# Antibody substitutions at the surface of a dinitrogenase cofactor biosynthesis domain protein

The target is a dinitrogenase iron-molybdenum cofactor biosynthesis domain-containing protein from Actinomycetota.

Target sequence: MRLATSVDEGGNSARAWGKARLVAVADVTDGAIADWQVHAVGWDELHGTGAHGSHHARIAAFLREHEIDMVVAPHVGDGMLRMLSTMGISLGSATPGDAQASVLQAAENAENASS

Starting antibody Fv, with heavy (HC) and light (LC) chains each numbered sequentially: VH: EVQLVESGGGLVQPGGSLRLSCAASGFTIRNYYIHWVRQAPGKGLEWVAYIRVKSGSTSYADSVKGRFTISADTSKNTAYLQMNSLRAEDTAVYYCARLDLYDLSETGRLKHYWGQGTLVTVSS VL: DIQMTQSPSSLSASVGDRVTITCRASQSILNLLAWYQQKPGKAPKLLIYSASSLGSGVPSRFSGSRSGTDFTLTISSLQPEDFATYYCQQSYNGSNRTFGQGTKVEIK

A model of the two together, with the target as the first chain:
């Protein structure tokens, strides 16, 4: 399962998804993170710039490029939620603190809900 | 028990080729990244390559790009490093490894798994 | 490329000493730093991951800390089995895992 979450400079879950400066892409297998790549996406400075709707298109392109199955965030706006649903990408709840722990918890919660 | 066993090291002339094998047991490599890390005699550790076995996606250190190819055969639960156009500076012990970054098990339970290493000597 | 500058390159110490080894990253790597121990003829062993978390079976005399791009491995009371070479390693980009050059800890 591939998951994306916003991270801060301490390596913790960040408060905002759509305005993230850094996004981690995790590859989770058997309750472990096999790979973790941090991308400087700069969405915090790009938000509200450019043509109408271009910010969601920017995020969608990132999610497709990295083959994301789940976004892990504390919340997202209605427009983002509709976009994720249309793309077949699920939303998991972020937990405060360590971003790797947050991602693993979200992955485990999704597995338990489907059983 | 998780184990990785390298084989295929030996003496080879500059410009030659060699294929290393990494036989895995105790887990299915399809679901993991397999890394190669090398260490020249008396020197530090150098990362070489990885493969995401499930997708076949690979990455290489600049020092080996275009000369080395990492691959895997899930039916044999084995990863490979094909080394072409070998140079004297490629002389090293080569380790294969599973280097997970984080685990849900309690803090203090993360392990990395390394093979014993196989020596490659590139010499006239 | 992210450079990891490790210091010192070697040190001599006695059993019971407090030992401190440092690594500096050339850029921010968050907390994505590991420490390894390697004894002659053996594969490396994970000591610390995520800058400060202990690996499996690692004694509590080992600790890791971070201040910005500076990372420290501390051995609070050196034991005979701790004479080895120590490496830091960044995993900020999982596909590019740069190591420090190593620190050899020897008997004084």
């Amino acid at each position: 399962m591939r998951l994306a979450t916003s991270v801060d400079e301490g390596g913790n879950s960040a408060r905002a998804w759509g305005k993230a400066r850094l996004v981690a892409v995790a590859d989770v297998t058997d309750g472990a993170i096999a790979d973790w790549q941090v991308h400087a996406v700069g969405w915090d400075e790009l938000h509200g710039t450019g043509a109408h709707g271009s910010h969601h298109a920017r995020i969608a392109a990132f999610l497709r490029e990295h083959e994301i199955d789940m976004v892990v965030a504390p919340h997202v706006g209605d427009g983002m939620l509709r976009m994720l649903s249309t793309m077949g990408i699920s939303l998991g709840s972020a937990t405060p603190g360590d971003a790797q722990a947050s991602v693993l918890q979200a992955a485990e919660n999704a597995e338990n809900a489907s059983s | 028990e998780v184990q990785l066993v390298e084989s295929g090291g030996g003496l080879v002339q500059p410009g030659g080729s060699l294929r290393l094998s990494c036989a895995a047991s105790g887990f299915t490599i399809r679901n993991y990244y397999i890394h190669w890390v090398r260490q020249a005699p008396g020197k530090g550790l150098e990362w070489v390559a990885y493969i995401r076995v499930k997708s076949g996606s690979t990455s290489y250190a600049d020092s080996v790009k275009g000369r080395f190819t990492i691959s895997a055969d899930t039916s044999k639960n084995t990863a490979y490093l094909q080394m072409n156009s070998l140079r004297a500076e490629d002389t090293a012990v080569y380790y294969c490894a599973r280097l997970d970054l984080y685990d849900l098990s309690e803090t203090g339970r993360l392990k990395h798994y390394w093979g014993q290493g196989t020596l490659v000597t590139v010499s006239s | 490329d992210i450079q990891m500058t490790q210091s010192p390159s070697s040190l001599s110490a006695s059993v019971g000493d407090r030992v401190t080894i440092t690594c500096r990253a050339s850029q921010s790597i968050l907390n994505l730093l590991a420490w390894y121990q390697q004894k002659p003829g053996k594969a490396p062993k994970l000591l610390i991951y995520s800058a400060s978390s202990l690996g499996s079976g690692v004694p509590s005399r080992f600790s890791g800390s971070r201040s910005g791009t500076d990372f420290t491995l501390t051995i609070s009371s050196l034991q005979p089995e701790d004479f080895a070479t120590y490496y830091c390693q960044q995993s900020y980009n999982g596909s590019n895992r740069t190591f420090g050059q190593g620190t050899k800890v020897e008997i004084k």

All structures and binding effects described here are computed predictions that experiments have yet to confirm.

## CDR-H3 and CDR-H1 beside the target's strands

The first design carries HC p.Asp100Met in CDR-H3, where the aspartate only grazes target Ala32, Ile33 and Ala34. It ranks far better than the starting antibody and becomes the current lead. The methionine rests against target Thr29 and Ala34, and neighbouring HC Leu101 gains contact with target Ile33 and Ala34, although LC Arg66 loses its hydrogen bond to the backbone of target Glu9. A flexible, nonpolar side chain probably suits these small, uncharged strand residues, whereas a carboxylate would shed water without finding a partner.

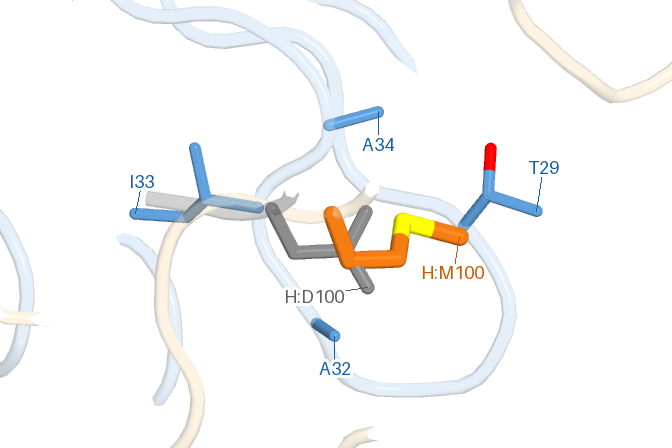
HC p.Asp100Met beside target Thr29, Ala32, Ile33 and Ala34, with the old side chain gray, the new one orange and target residues blue. Dashes in these pictures mark polar contacts in a single prediction; a bond that most other predictions lack is treated as absent in the text.

The next design combines HC p.Asn31Arg/p.Asp103Glu. In CDR-H1, Asn31 makes a backbone hydrogen bond with target Thr29, while in CDR-H3, Asp103 brushes target Gly31, Ala32 and Leu104. The pair ranks better, and both substitutions are carried forward. HC Arg31 forms a salt bridge with target Asp30, HC Glu103 only skims target Leu104, and HC Arg52 loses some contact with target Asp27. Charge pairing with the acidic loop is a plausible explanation, but neither substitution is tested alone.

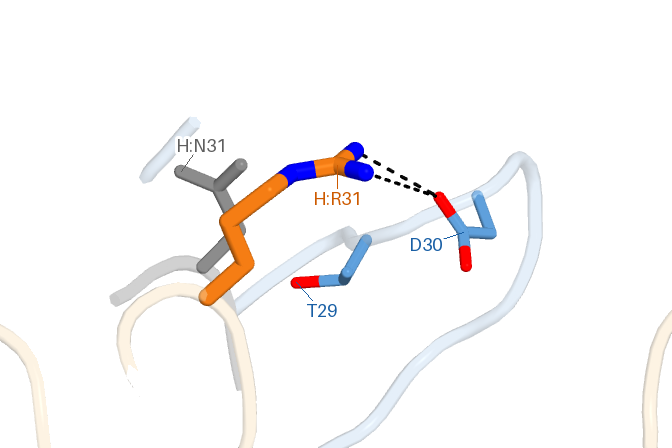
HC p.Asn31Arg with target Thr29 and Asp30.

## CDR-H2 and the third loop of each chain

HC p.Tyr50Arg replaces a CDR-H2 tyrosine that hydrogen-bonds to target Gln37. This design ranks worse than the current lead. The arginine forms a salt bridge with target Asp35, and LC Ser95 takes up a hydrogen bond to Gln37, but HC Tyr32 loosens against target Asp30 and HC Met100 leaves target Thr29. The new charge pair apparently fails to repay the loss of the ring and of packing elsewhere.

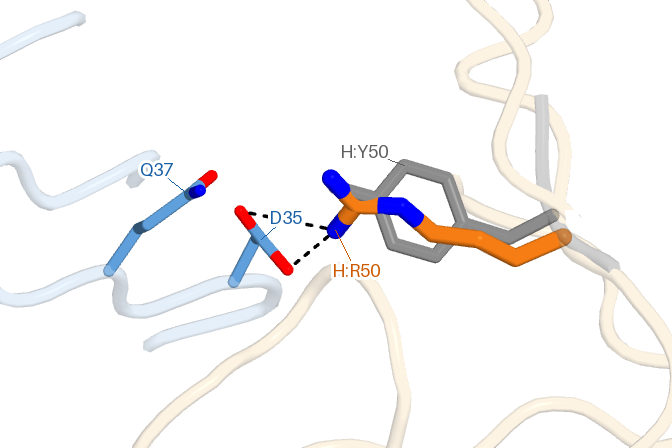
HC p.Tyr50Arg with target Asp35 and Gln37.

HC p.Leu110Val/LC p.Ser91Tyr alters the third loop of both chains, where the leucine lightly touches target Ala32 and the serine is at the edge of target Trp36. The result ranks worse. The valine has no lasting contact with the target, and the tyrosine only grazes target Trp36 and Gln100. LC Asn31 gains a hydrogen bond to target Asp98, while HC Tyr32 again loosens against target Asp30. Neither new side chain appears to add useful packing, though the cost cannot be assigned to either one.

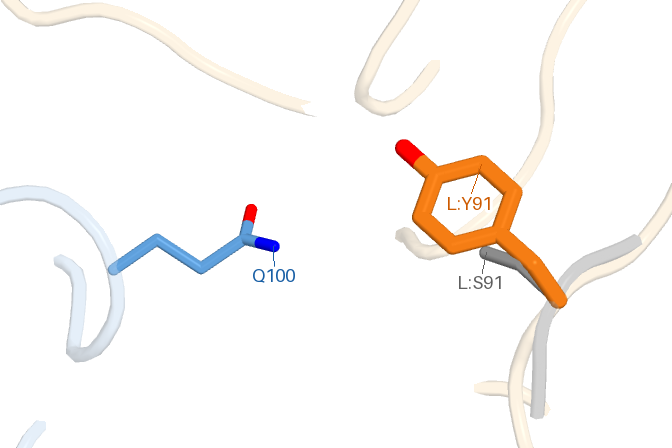
LC p.Ser91Tyr with target Gln100.

In CDR-H2, HC p.Ser55Lys lengthens a residue that makes only slight contact with Glu67, in a target loop. The current lead stays, because this design ranks worse. The lysine lies against Glu67 and forms a salt bridge with it, so the contacts do not explain the result. HC Arg52 already pairs with this glutamate, and another flexible cation may offer too little to offset being immobilized.

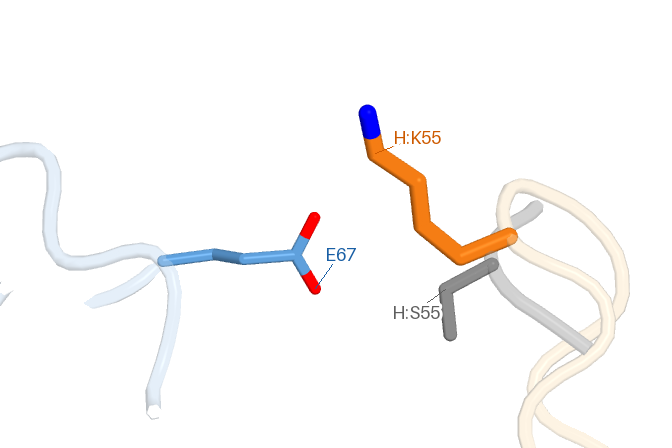
HC p.Ser55Lys with target Glu67.

HC p.Leu101Val shortens a CDR-H3 residue that shares a backbone hydrogen bond with target Ile33 and lies along the strand from Ile33 to Trp36. The ranking is essentially unchanged, and leucine is retained. Valine keeps the hydrogen bond and the contacts with target Ile33 and Asp35, but gives up Ala34 and Trp36. In this setting, a smaller aliphatic side chain seems sufficient to support the backbone pairing.

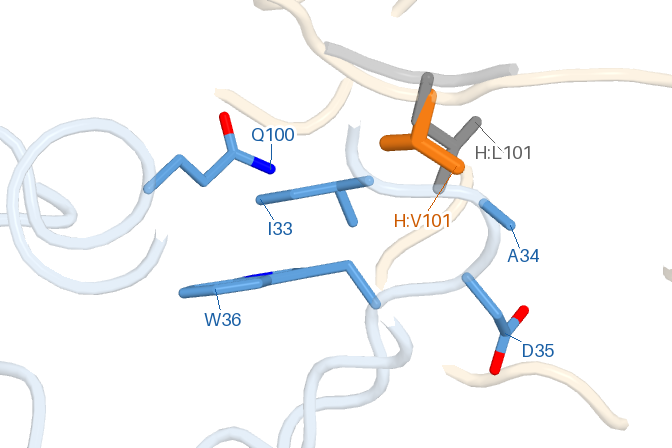
HC p.Leu101Val with target Ile33, Ala34, Asp35, Trp36 and Gln100.

## The first loop of each chain

HC p.Tyr32Lys removes a CDR-H1 ring that rests on target Thr29 and Asp30 and hydrogen-bonds to the latter. The design ranks worse. Lysine forms a salt bridge with Asp30, but HC Arg31 loses its own, HC Arg52 parts from target Glu67, and HC Met100 leaves Thr29. Gains elsewhere, including light-chain hydrogen bonds to target Asp98 and Glu9, do not compensate. The lysine probably just displaces its neighbour as the partner of Asp30 while sacrificing the tyrosine's packing.

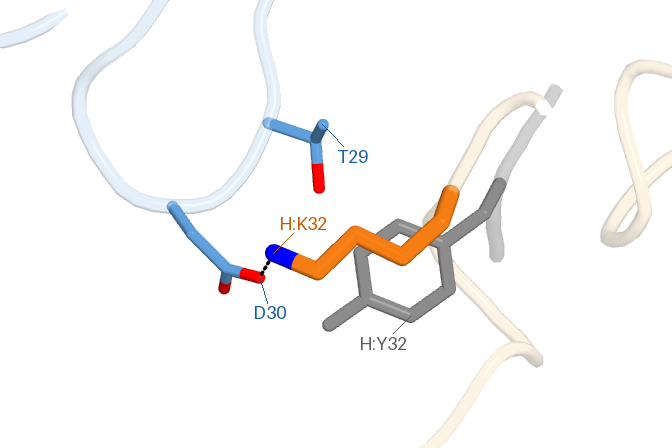
HC p.Tyr32Lys with target Thr29 and Asp30.

In CDR-L1, LC p.Leu32Asn puts an amide in place of a leucine that leans against target Trp36. Ranking better, this design becomes the current lead. The asparagine hydrogen-bonds to Gln100 in the target's helix, while LC Ser50 gives up its bond to the same residue. The amide may be the better-placed partner for Gln100, although this exchange of bonds only partly explains the gain.

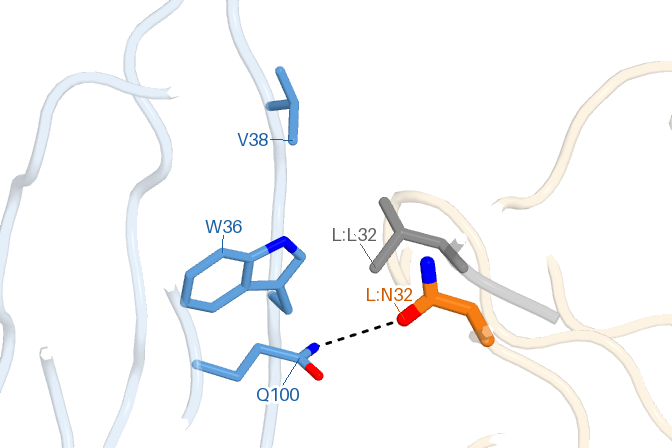
LC p.Leu32Asn with target Trp36, Val38 and Gln100.

## Along CDR-H3

HC p.Leu101Val/p.Glu106Ser revisits the valine in the new lead and adds a second substitution. Here Leu101 pairs with the backbone of target Ile33 and touches Ile33, Ala34 and Asp35, whereas Glu106 makes no persistent target contact. Together they rank worse. Valine keeps the backbone bond but loses target Asp35, the serine stays clear of the target, and HC Met100 slips off target Thr29. Thinner packing along the strands may be responsible, though this design alone cannot separate the substitutions.

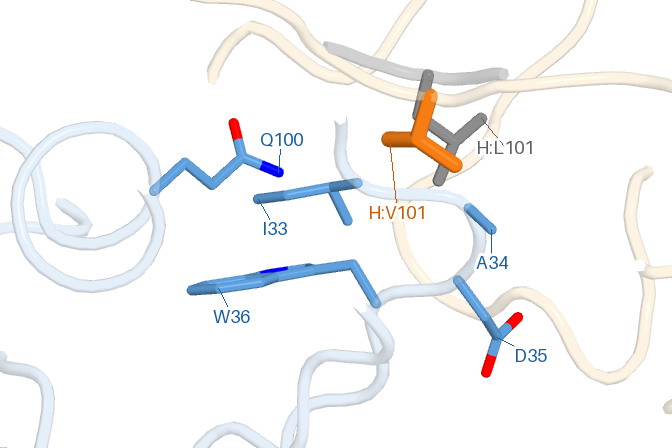
HC p.Leu101Val with target Ile33, Ala34, Asp35, Trp36 and Gln100.

HC p.Glu106Ser is then made alone, removing only the glutamate that stands clear of the target. It ranks about level with the current lead and is not kept. The serine likewise finds no partner. The preceding loss therefore probably reflects either the valine in this newer background or the combination.

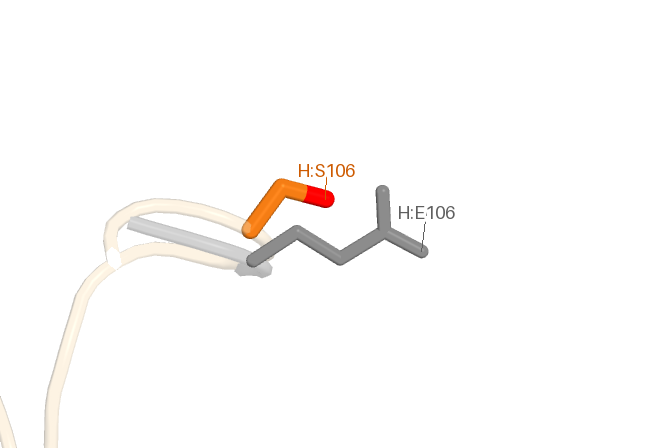
HC p.Glu106Ser, with no target residue near enough to be drawn.

HC p.Leu101Phe places an aromatic ring where leucine lies along target Ile33, Ala34 and Asp35. This design ranks far worse. The backbone bond to Ile33 survives, but the phenylalanine is left resting only against Ala34. A broad, rigid ring presumably fits this strand less well than a branched aliphatic chain.

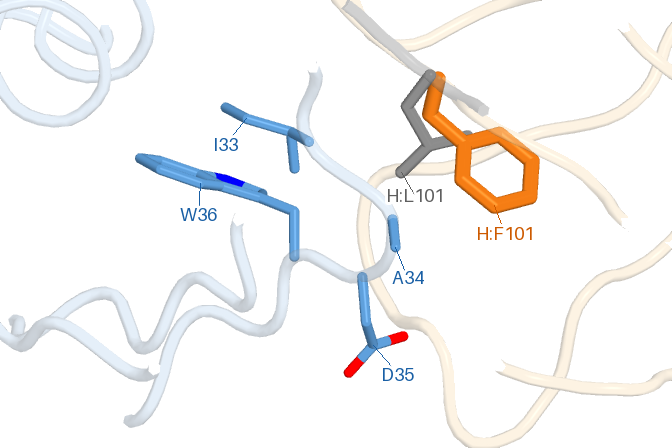
HC p.Leu101Phe with target Ile33, Ala34, Asp35 and Trp36.

## The target surface from Asp27 to Val38

HC p.Tyr33Arg replaces a CDR-H1 tyrosine that hydrogen-bonds to target Asp27 and covers Asp27, Ala34 and Asp35. The outcome is a far worse ranking. Arginine keeps that coverage and forms salt bridges with both aspartates, but it comes close to the like charge of target Arg2. HC Arg52 also loses target Glu67, and HC Arg109 loses target Gly31. With HC Arg52 already near Arg2, the site probably becomes crowded with positive charge.

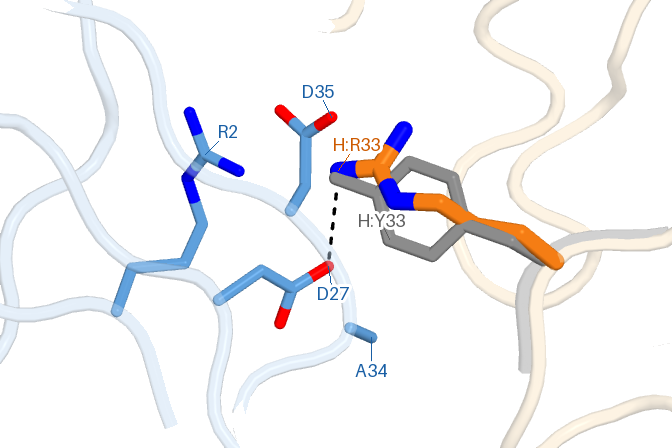
HC p.Tyr33Arg with target Arg2, Asp27, Ala34 and Asp35.

In CDR-L3, LC p.Arg97Gln neutralizes a residue that forms a salt bridge with target Asp35. Little changes in the ranking, and the current lead keeps its arginine. The glutamine does not engage the target, and HC Leu101 loses packing against target Ile33. However, HC Tyr50 now touches and hydrogen-bonds to Asp35, and LC Ser95 bonds to target Gln37. These neighbours seem to make up for the missing salt bridge.

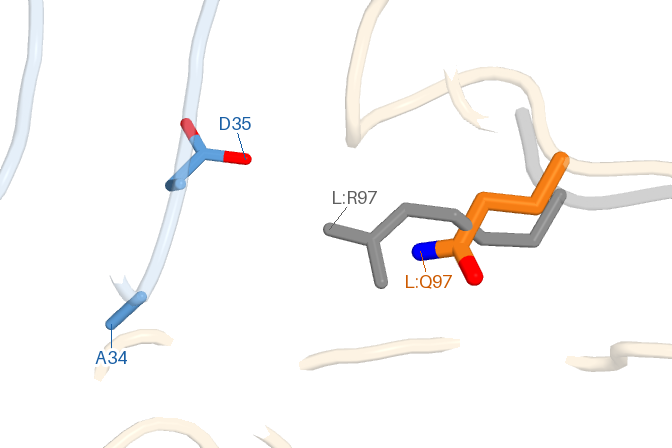
LC p.Arg97Gln with target Ala34 and Asp35.

HC p.Met100Trp/LC p.Asn93Met changes a methionine seated against target Thr29, Ala32 and Ala34, along with a CDR-L3 asparagine that hydrogen-bonds to the backbone of target Val38. The design ranks far worse. Tryptophan reaches the same residues as before, but HC Tyr32 loosens against target Asp30 and HC Arg109 leaves target Gly31. LC Met93 loses the hydrogen bond and merely brushes target Gln37. Crowding by the indole, the lost bond, or both could be responsible.

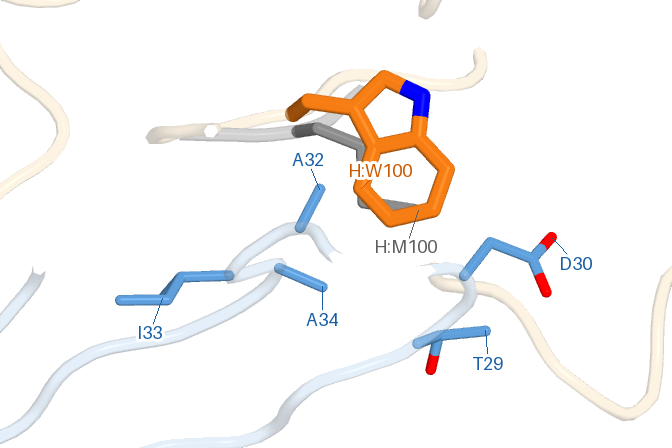
HC p.Met100Trp with target Thr29, Asp30, Ala32, Ile33 and Ala34.

## What this target asks of a binder

The best design overall carries HC p.Asn31Arg/p.Asp100Met/p.Asp103Glu/LC p.Leu32Asn. It ranks far better than the starting antibody, and its interface is predicted with confidence.

Final sequence: VH: EVQLVESGGGLVQPGGSLRLSCAASGFTIRRYYIHWVRQAPGKGLEWVAYIRVKSGSTSYADSVKGRFTISADTSKNTAYLQMNSLRAEDTAVYYCARLMLYELSETGRLKHYWGQGTLVTVSS VL: DIQMTQSPSSLSASVGDRVTITCRASQSILNNLAWYQQKPGKAPKLLIYSASSLGSGVPSRFSGSRSGTDFTLTISSLQPEDFATYYCQQSYNGSNRTFGQGTKVEIK

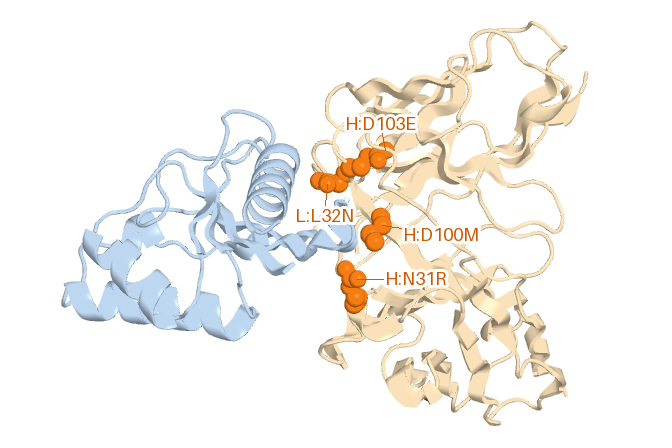
The final complex, with the target pale blue, the binder pale orange and side chains that differ from the start shown as orange spheres.

The predictions favor an interface built on the target's strands. Methionine at HC position 100, the clearest single gain, supplies nonpolar contact with target Thr29, Ala32 and Ala34. Leucine is the safest choice at HC position 101, which joins HC Tyr102 in pairing with the backbone of target Ile33. HC Tyr102 and HC Leu104 also cover the target's helix, although neither is varied here.

Around this core, the predictions favor tyrosines at HC positions 32, 33 and 50, facing target Asp30, Asp27 and Gln37 respectively, and asparagine at LC position 32, facing target Gln100. HC Arg31 beside target Asp30 and LC Asn93 beside target Val38 are worth keeping, though each is tested only within a pair of substitutions. HC position 106 and LC position 97 appear more tolerant.

The predictions disfavor aspartate at HC position 100, an aromatic ring at HC position 101, and further positive charge near target Arg2. Although the target surface is rich in acidic residues, a new salt bridge is no assurance of stronger predicted binding, especially when it replaces a well-seated tyrosine or approaches a carboxylate that already has a partner.